# Designing a nanobody against RsbW

The target is the serine/threonine-protein kinase RsbW from Ruminobacter.

Target sequence: MIIEKRFKTEEITSESILDFISTSVEDFGISETTIVRLSVCTDEIVSNILNHSHAKYIDVTVEVEHNVPTISVSFTDDGEPFNPLIEAEEPDFSQPLDERKEGGMGVYMVKKMARNVTYSRNDRQNIFTICI

Starting nanobody, numbered sequentially along the chain: QVQLQESGGGLVQAGGSLRLSCAAAGRTDGIDWMGWFRQAPGKEREFVGTMFIEVGFTYYADSVKGRFIISRDNAKNTVYLQMNSLKPEDTAVYYCAAEVTDSFRGLPKIYWGQGTQVTVSS

The two are predicted to dock like this:
């Protein structure tokens, strides 16, 4: 099953997108901890788009199937090109927590929480896809 | 194999504070995150908050943001839940959970504690 919704960035919060994703998957027996992983990833991806791409919208596409243990979610925005997988630095874990950059942890956490993460760019859109 | 032991629950007046602890034992070097869920009578279990142990990143449910704070010990085997400005709606059994990610071919493996009761009286 594929479920898709467009969100205007000027009206959006991560909570509205999380509600959409949670509702889209609620009948598929998804574990509580998978929902946590989705929530963390969604918050970080959406925050990235809002802070960097100057997008007017985000299209959220959820792909989920019965008896398939994984969920695919794609975040498509019309903003400027920004590939966080390449442009974000990894955190320096040798530093104390209070000395690390705030916000730089988000892409690291997405990579750690998702089974697969991809970025692509067409002529007009960034497409960021996670599989969990 | 990971075993989790919660402690610190009890009875507290509305507006009060409690601190829960969750100690992990066993093969703890693979724990990705430790966190808290809660279940009120007659309700489904709900997420409260989590900490990704190695990096210290925290994530909270909206209902507890700004009131609850997760921290850890230096050994990274124990997480704490500091619960401030408690409301009667916070009354629940609080469960600790830990996830060990088997990066090879598997879904994450989740371990649960026995739960500790928190009761907030009005």
């Amino acid at each position: 099953m594929i479920i898709e919704k467009r969100f205007k960035t000027e009206e959006i919060t991560s909570e509205s997108i999380l509600d959409f994703i949670s509702t889209s998957v609620e009948d598929f027996g998804i574990s509580e901890t998978t929902i946590v992983r989705l929530s963390v990833c969604t918050d970080e991806i959406v925050s990235n788009i809002l802070n960097h791409s100057h997008a007017k919208y985000i299209d959220v596409t959820v792909e989920v199937e019965h008896n398939v243990p994984t969920i695919s979610v794609s975040f498509t925005d019309d903003g400027e090109p920004f590939n966080p997988l390449i442009e974000a630095e990894e955190p320096d874990f040798s530093q104390p927590l209070d000395e690390r950059k705030e916000g730089g942890m988000g892409v690291y956490m997405v990579k750690k929480m998702a089974r697969n993460v991809t970025y692509s760019r067409n002529d007009r859109q960034n497409i960021f896809t996670i599989c969990i | 194999q990971v075993q989790l032991q919660e402690s610190g629950g009890g009875l507290v007046q509305a507006g009060g504070s409690l601190r829960l602890s969750c100690a992990a034992a066993g093969r703890t070097d693979g724990i990705d995150w430790m966190g808290w869920f809660r279940q009120a009578p007659g309700k489904e279990r709900e997420f409260v908050g989590t900490m990704f142990i190695e990096v210290g990143f925290t994530y909270y449910a909206d209902s507890v943001k700004g009131r609850f704070i997760i921290s850890r010990d230096n050994a990274k085997n124990t997480v704490y839940l500091q619960m401030n400005s408690l409301k009667p709606e916070d009354t629940a059994v609080y469960y600790c959970a830990a996830e060990v990610t088997d990066s090879f071919r598997g879904l994450p493996k989740i371990y649960w504690g026995q739960g500790t009761q928190v009761t907030v009286s009005s």

All structures and binding outcomes here are computational predictions, and none comes from an assay.

## Candidate 1: Tyr59→Pro

With Tyr59→Pro in CDR2, predicted association was strongly disfavored relative to the starting design, our template. The tyrosine had rested against the target's Ser39, Val40 and Asp43, hydrogen bonding to the last. Proline offers neither that reach nor a hydroxyl, and it constrains the backbone, which may explain why no reliable pose emerged.

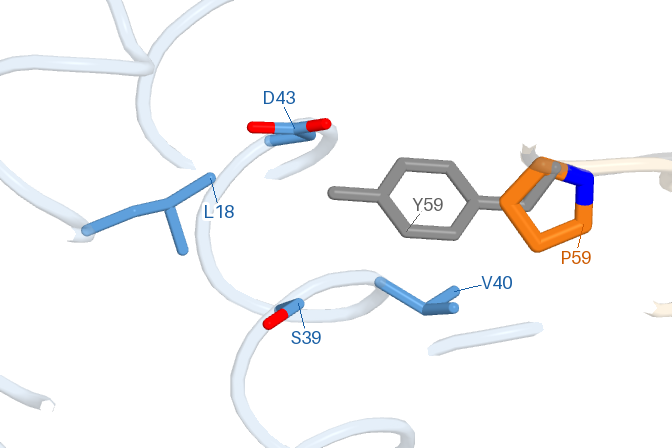
Tyr59→Pro overlaid on the template's pose near target Ser39, Val40 and Asp43, with the old side chain gray, the new one orange and the target blue. Only one of the repeated predictions is pictured each time, with dashes for its possible hydrogen bonds; some don't hold up in repeat predictions, and the text doesn't count them.

## Candidate 2: Gly106→Val

When Gly106→Val was applied to CDR3, predicted binding stayed about flat. Glycine had only grazed the target's Arg115, and valine found no lasting contact, so the added bulk apparently had little to do. The template was unchanged.

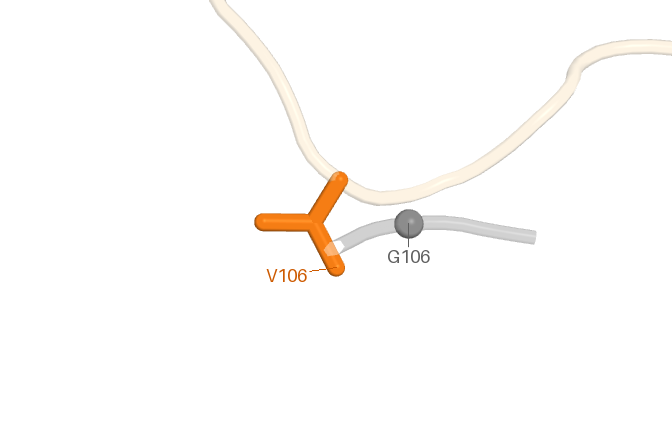
Gly106→Val, with no target residue close enough to draw.

## Candidate 3: Phe52→Tyr, Thr101→Ser, Pro108→Ala

This variant looked like a far worse binder than the template, and the prediction gave no dependable pose. Phe52 in CDR2 had lain against the target's Val40, Met109 and Met113, a greasy patch that may be a poor home for a hydroxyl. The two CDR3 residues had made little contact, though changing them could have altered the loop's shape.

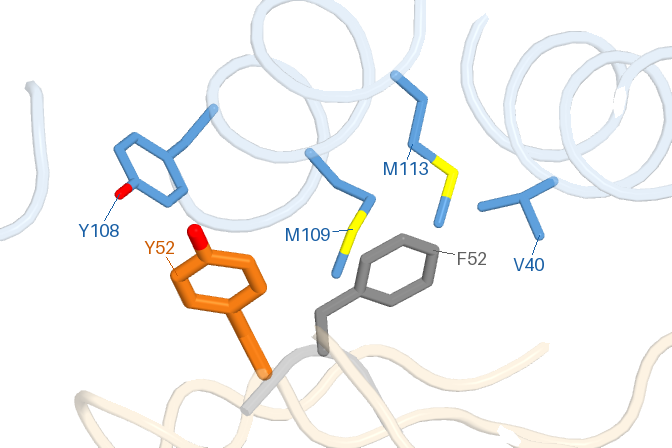
Phe52→Tyr beside target Val40, Met109 and Met113.

## Candidate 4: Glu99→Trp, Gly106→Gln

For the binder carrying these CDR3 mutations, predicted association was heavily disfavored, with no convincing placement on the target. Glu99 had formed a salt bridge with the target's Arg37, which a bulky, neutral tryptophan cannot reproduce. That seemed the likelier problem, although glutamine at 106 was never tested alone.

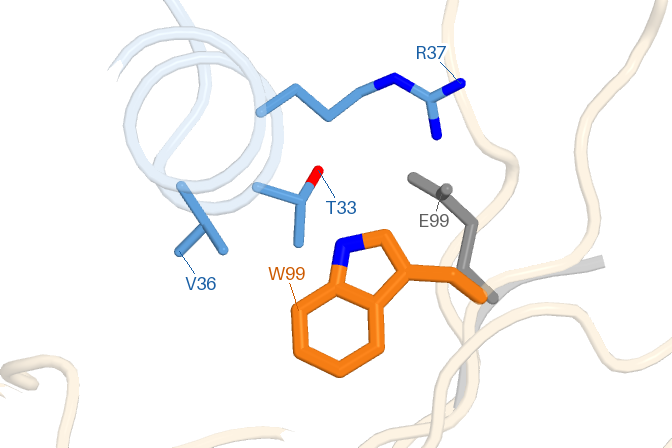
Glu99→Trp overlaid on the template's pose near target Thr33, Val36 and Arg37.

## Candidate 5: Trp33→Phe, Pro108→Tyr

With Trp33→Phe in CDR1 and Pro108→Tyr in CDR3, predicted binding went up. The smaller ring at 33 gave up tryptophan's contact with the target's Thr33 and only brushed its Arg37. Tyrosine, replacing a proline with no consistent partner, lay against the target's Arg37 and Arg115; aromatic faces often pair well with arginine.

The binder's Glu99 also gained contact with target Thr33, and its Gly106 made a backbone hydrogen bond to target Arg115, while two contacts with target Val36 and Asp43 faded. Neither mutation could be credited alone, and both entered the new template.

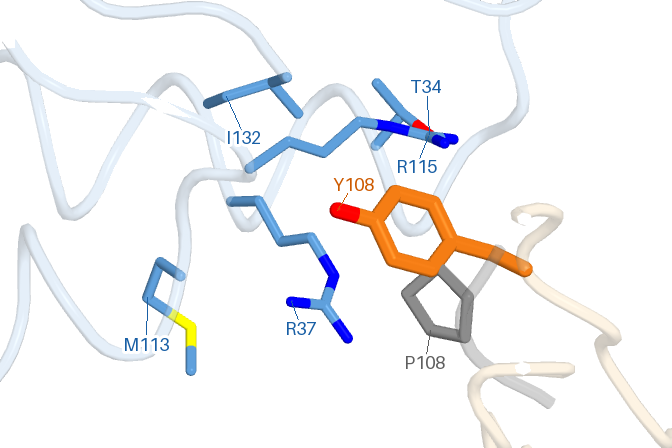
Pro108→Tyr among target Arg37, Met113, Arg115 and Ile132.

## Candidate 6: Glu99→Gly, Leu107→Glu

This CDR3 variant looked far weaker than the template in the prediction and had no trustworthy pose. Glycine removed the side chain that hydrogen bonded to the target's Thr33 and paired with its Arg37. Glutamate put a charge where leucine had made a nonpolar contact with the target's Pro69. Either could have hurt.

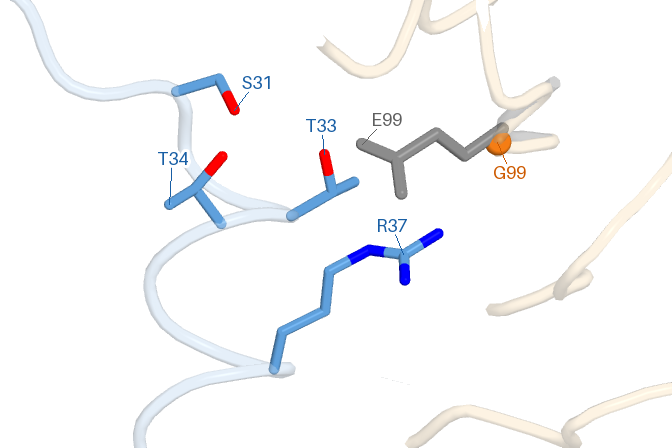
Glu99→Gly overlaid on the template's pose near target Thr33 and Arg37.

## Candidate 7: Glu99→Asp

For the binder carrying Glu99→Asp, predicted association was favored over the template. Aspartate kept the hydrogen bond and packing with the target's Thr33 and the salt bridge to its Arg37. The binder's Phe33 and Tyr59 picked up contacts with target Val36 and Asp43 respectively, while its Phe57 left target Val40. The shorter acid may have let the surfaces fit together better, and it joined the template.

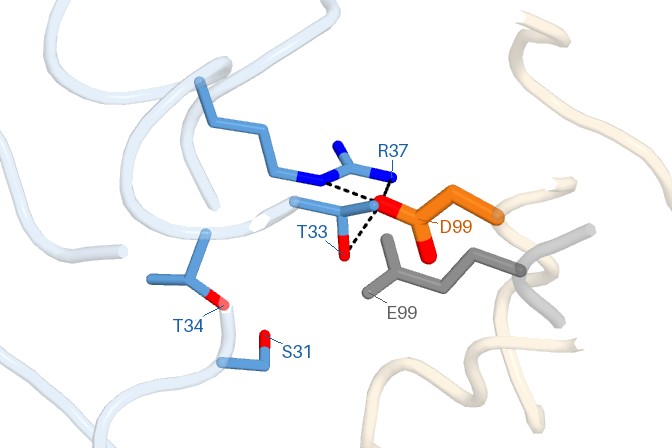
Glu99→Asp beside target Thr33 and Arg37.

## Candidate 8: Phe33→Tyr, Phe52→Leu, Thr58→Ser

When these mutations were applied, predicted binding fell sharply, leaving no credible pose. The binder's Phe33 had by now settled against target Thr33, Val36, Arg37 and Met113, and its Phe52 against both Met109 and Met113. Adding a hydroxyl to one ring and removing the other plausibly disturbed this largely nonpolar cluster. Thr58 in CDR2 had no regular target partner.

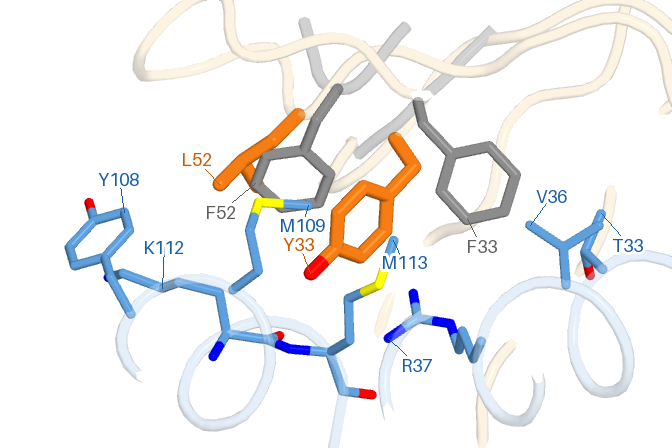
Phe33→Tyr and Phe52→Leu near target Thr33, Val36, Arg37, Met109 and Met113.

## Candidate 9: Phe57→Tyr

The Phe57→Tyr variant looked like neither a better nor a worse binder in the prediction. This CDR2 ring stayed on the target's Met105 and Met109, reached its Val40 and added a hydrogen bond to its Glu44. The new bond may only have repaid the cost of taking polar groups out of water. The template kept phenylalanine.

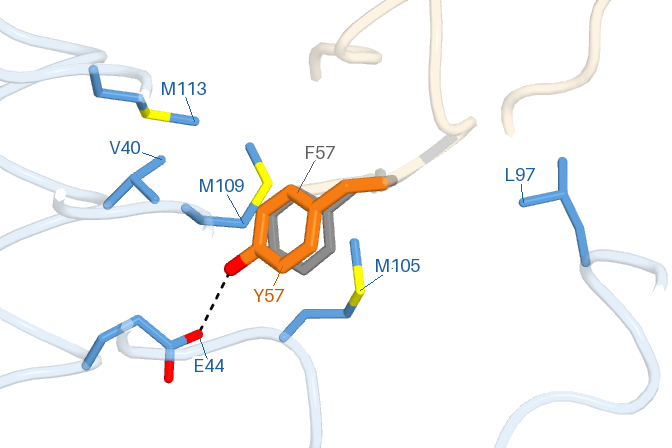
Phe57→Tyr with target Val40, Glu44, Met105 and Met109.

## Candidate 10: Phe33→Trp, Phe57→Tyr, Tyr108→Pro

With this trio, predicted association was strongly disfavored relative to the template. Tryptophan held the target's Thr33 and Val36 but lost Arg37 and Met113. Proline touched only target Thr33, whereas the binder's Tyr108 had contacted target Arg37, Arg115 and Ile132 and hydrogen bonded to the Met113 backbone. Tyr57 again reached target Glu44 and had been neutral alone, so the two reversions were the likely cause.

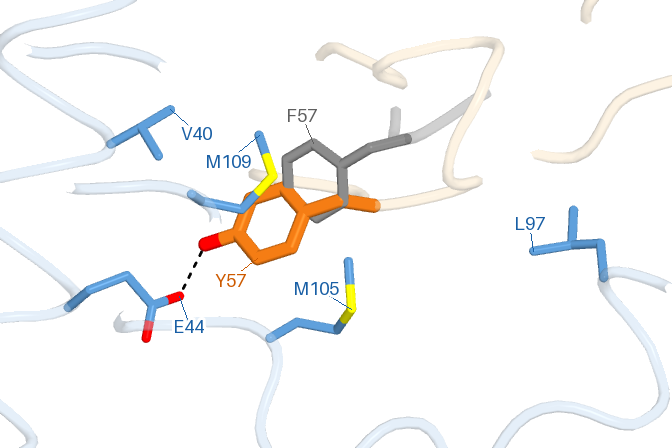
Phe57→Tyr near target Val40, Glu44, Met105 and Met109.

## Candidate 11: Phe52→Thr, Tyr108→Phe

When Phe52→Thr and Tyr108→Phe were applied, predicted binding dropped steeply. The small threonine still touched the target's Met109 but no longer its Met113. Phenylalanine at 108 preserved the ring's packing yet, lacking a hydroxyl, lost the hydrogen bond to the target's Met113 backbone. The two losses could not be weighed separately.

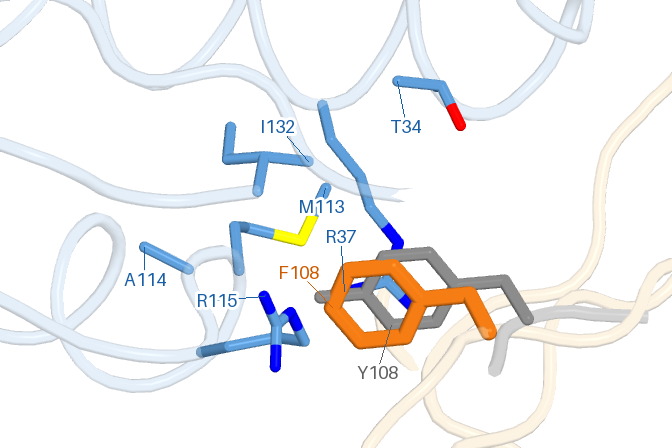
Tyr108→Phe among target Arg37, Met113, Arg115 and Ile132.

## Candidate 12: Phe52→Asp, Phe57→Ile, Leu107→Asn

This variant was predicted to be a far worse binder, and its pose shifted. Asp52 left the target's Met109 and Met113 to hydrogen bond with target Tyr108 and form a salt bridge with target Lys112. Ile57 moved toward the target's Pro91 and Phe93, Asn107 lost target Pro69, and the binder's Phe33 left target Thr33, Val36 and Arg37. The new contacts apparently did not replace the old nonpolar fit.

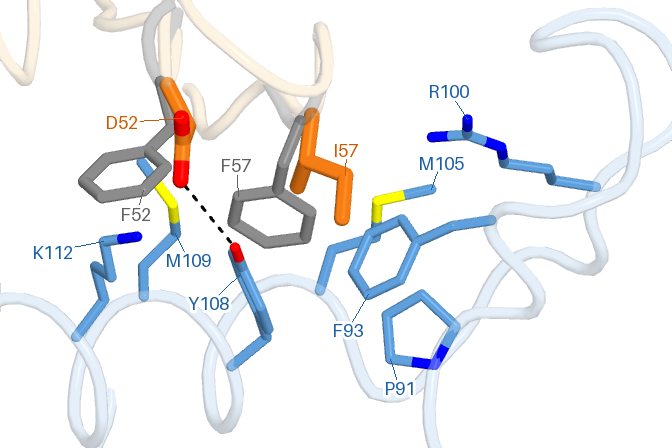
Phe57→Ile and Phe52→Asp near target Phe93, Met105, Tyr108 and Lys112, with the old binder overlaid on the new pose.

## Candidate 13: Ile110→Leu

For the binder carrying Ile110→Leu in CDR3, predicted association was disfavored. Both isomers touched the target's Thr33, but the binder's framework Phe37 lost its own contact with that residue. Isoleucine's branching may support the local packing better, though the contacts offered only a thin explanation.

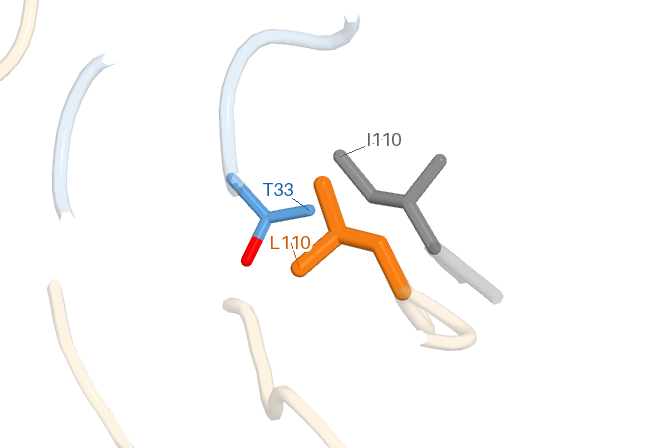
Ile110→Leu beside target Thr33.

## Candidate 14: Val55→Ile, Val100→Asp, Gly106→Val

With these mutations applied, predicted binding rose. In CDR2, the longer Ile55 traded the target's Phe93 and Tyr108 for Met109, a suitably hydrophobic partner. Position 100 in CDR3 made no persistent contact before or after. Val106 only skimmed the target's Pro69 and Arg115, and the backbone hydrogen bond to Arg115 passed from binder position 106 to its neighbor Arg105.

The binder's Phe52 gained target Arg37 and its Tyr59 gained target Val36, while a few contacts, including that of Leu107 with target Pro69, disappeared. The gain could not be assigned to one mutation, and all three entered the template.

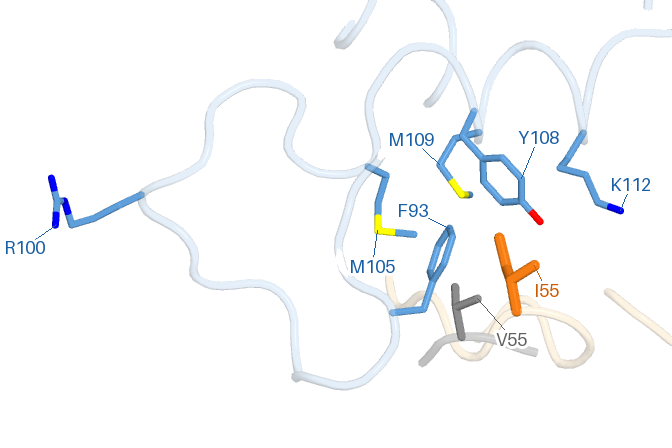
Val55→Ile near target Phe93, Tyr108 and Met109.

## Candidate 15: Phe33→Ser, Asp99→Asn, Ile110→Leu

This variant looked far weaker than the template, with no reliable predicted pose. Serine removed the ring lying on the target's Thr33 and Val36, and asparagine removed the charge facing its Arg37. Leucine, already unfavorable alone, replaced an isoleucine that now spanned target Ser31, Glu32 and Thr33. All three changes affected one small region, so their costs may have compounded.

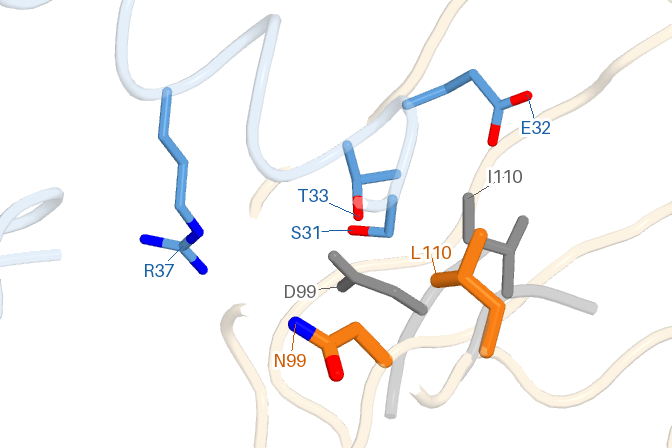
Ile110→Leu and Asp99→Asn near target Ser31, Glu32, Thr33 and Arg37.

## Candidate 16: Asp99→Leu, Tyr108→Trp, Ile110→Met

With these CDR3 mutations, predicted association was heavily disfavored and the pose was unresolved. Leucine could offer nothing polar to the target's Thr33 or Arg37. Tryptophan lacked the hydroxyl of the binder's Tyr108, which in this template hydrogen bonded to the backbone of target Pro69 and Ile132. Methionine replaced a compact, branched side chain with a flexible one. Any of these might have contributed.

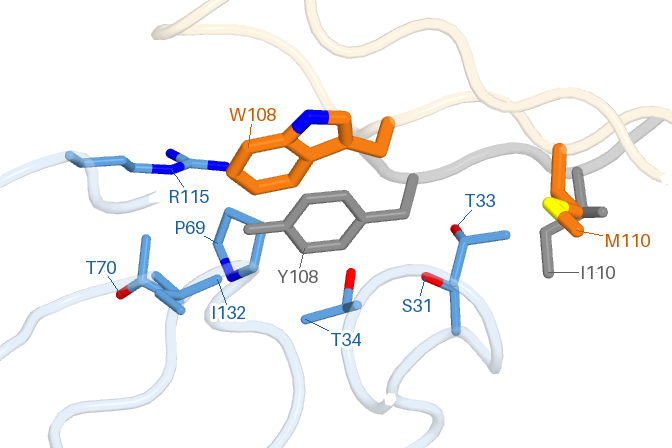
Tyr108→Trp and Ile110→Met overlaid on the template's pose near target Ser31, Thr33, Pro69 and Ile132.

## Candidate 17: Asp32→Asn, Phe33→Leu, Tyr59→Asn

When this set was applied, predicted binding plunged and no convincing pose remained. Asp32 in CDR1 had been only marginally near the target's Arg37, so losing the two rings probably mattered more. Asparagine in particular seemed too short to copy Tyr59, which covered target Val36, Ser39 and Val40 while hydrogen bonding to Asp43.

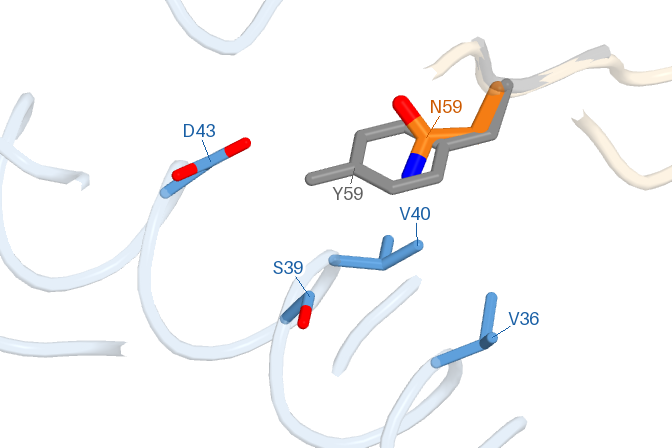
Tyr59→Asn overlaid on the template's pose near target Val36, Ser39, Val40 and Asp43.

## Candidate 18: Phe33→Met, Glu54→Gln, Phe104→Tyr

This variant looked like a worse binder than the template in the prediction. Methionine kept the contacts with the target's Thr33 and Val36, and position 54 in CDR2 stayed uninvolved. In CDR3, Tyr104 lost phenylalanine's packing on target Arg37 and its backbone hydrogen bond to target Arg115. The binder's Phe52 also left target Arg37 and Val40, and gains at binder positions 55, 106 and 107 apparently did not compensate.

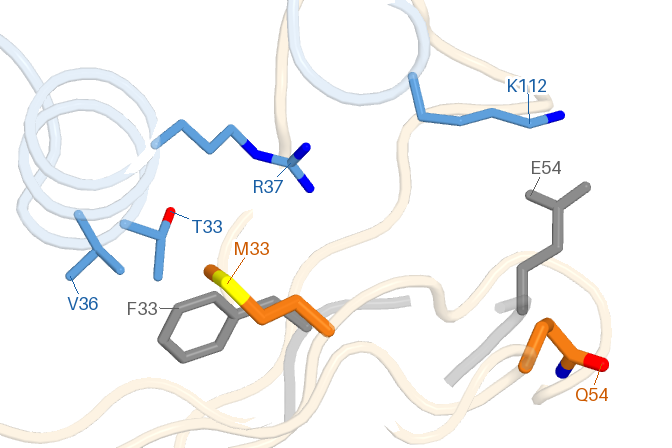
Phe33→Met and Glu54→Gln near target Thr33, Val36, Arg37 and Lys112.

## The final design

Candidate 14 was the best overall, carrying Trp33→Phe, Val55→Ile, Glu99→Asp, Val100→Asp, Gly106→Val and Pro108→Tyr. It was predicted to bind far better than the starting nanobody, with moderate confidence in the modelled interface.

Final sequence: QVQLQESGGGLVQAGGSLRLSCAAAGRTDGIDFMGWFRQAPGKEREFVGTMFIEIGFTYYADSVKGRFIISRDNAKNTVYLQMNSLKPEDTAVYYCAADDTDSFRVLYKIYWGQGTQVTVSS

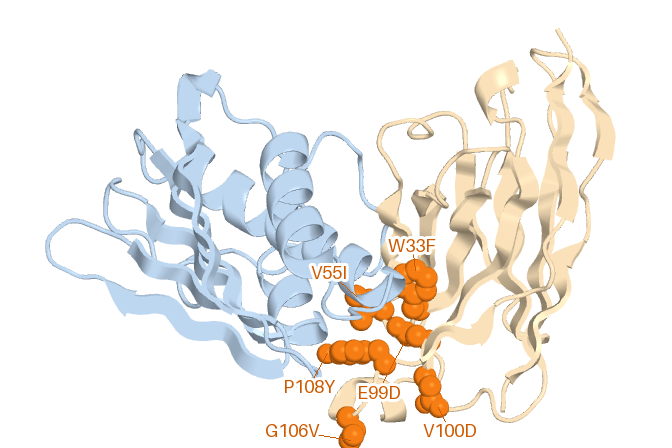
The final complex, with the target pale blue, the binder pale orange and side chains that differ from the start as orange spheres.

## What RsbW wants from a binder

The predictions favored hydrophobic cover for the target's Val36, Val40, Met105, Met109 and Met113, supplied by the binder's Phe33, Phe47, Phe52, Ile55 and Phe57. Tyrosine was tolerated at 57, but every candidate that replaced Phe52 fared far worse, though always alongside other mutations.

They also favored a few well-placed polar groups. An acid at binder position 99, preferably aspartate, engaged the target's Thr33 and Arg37. The binder's Tyr59 reached target Asp43, its Tyr108 bonded to the target's backbone, and its framework Arg45 paired with target Glu32. In CDR3, Phe104 rested on target Arg37, and isoleucine was preferred to leucine against target Thr33.

The changes to avoid, on these predictions, are removing the charge at 99, replacing the tyrosines at 59 and 108, and putting small or charged side chains at 33 or 52 in place of the rings.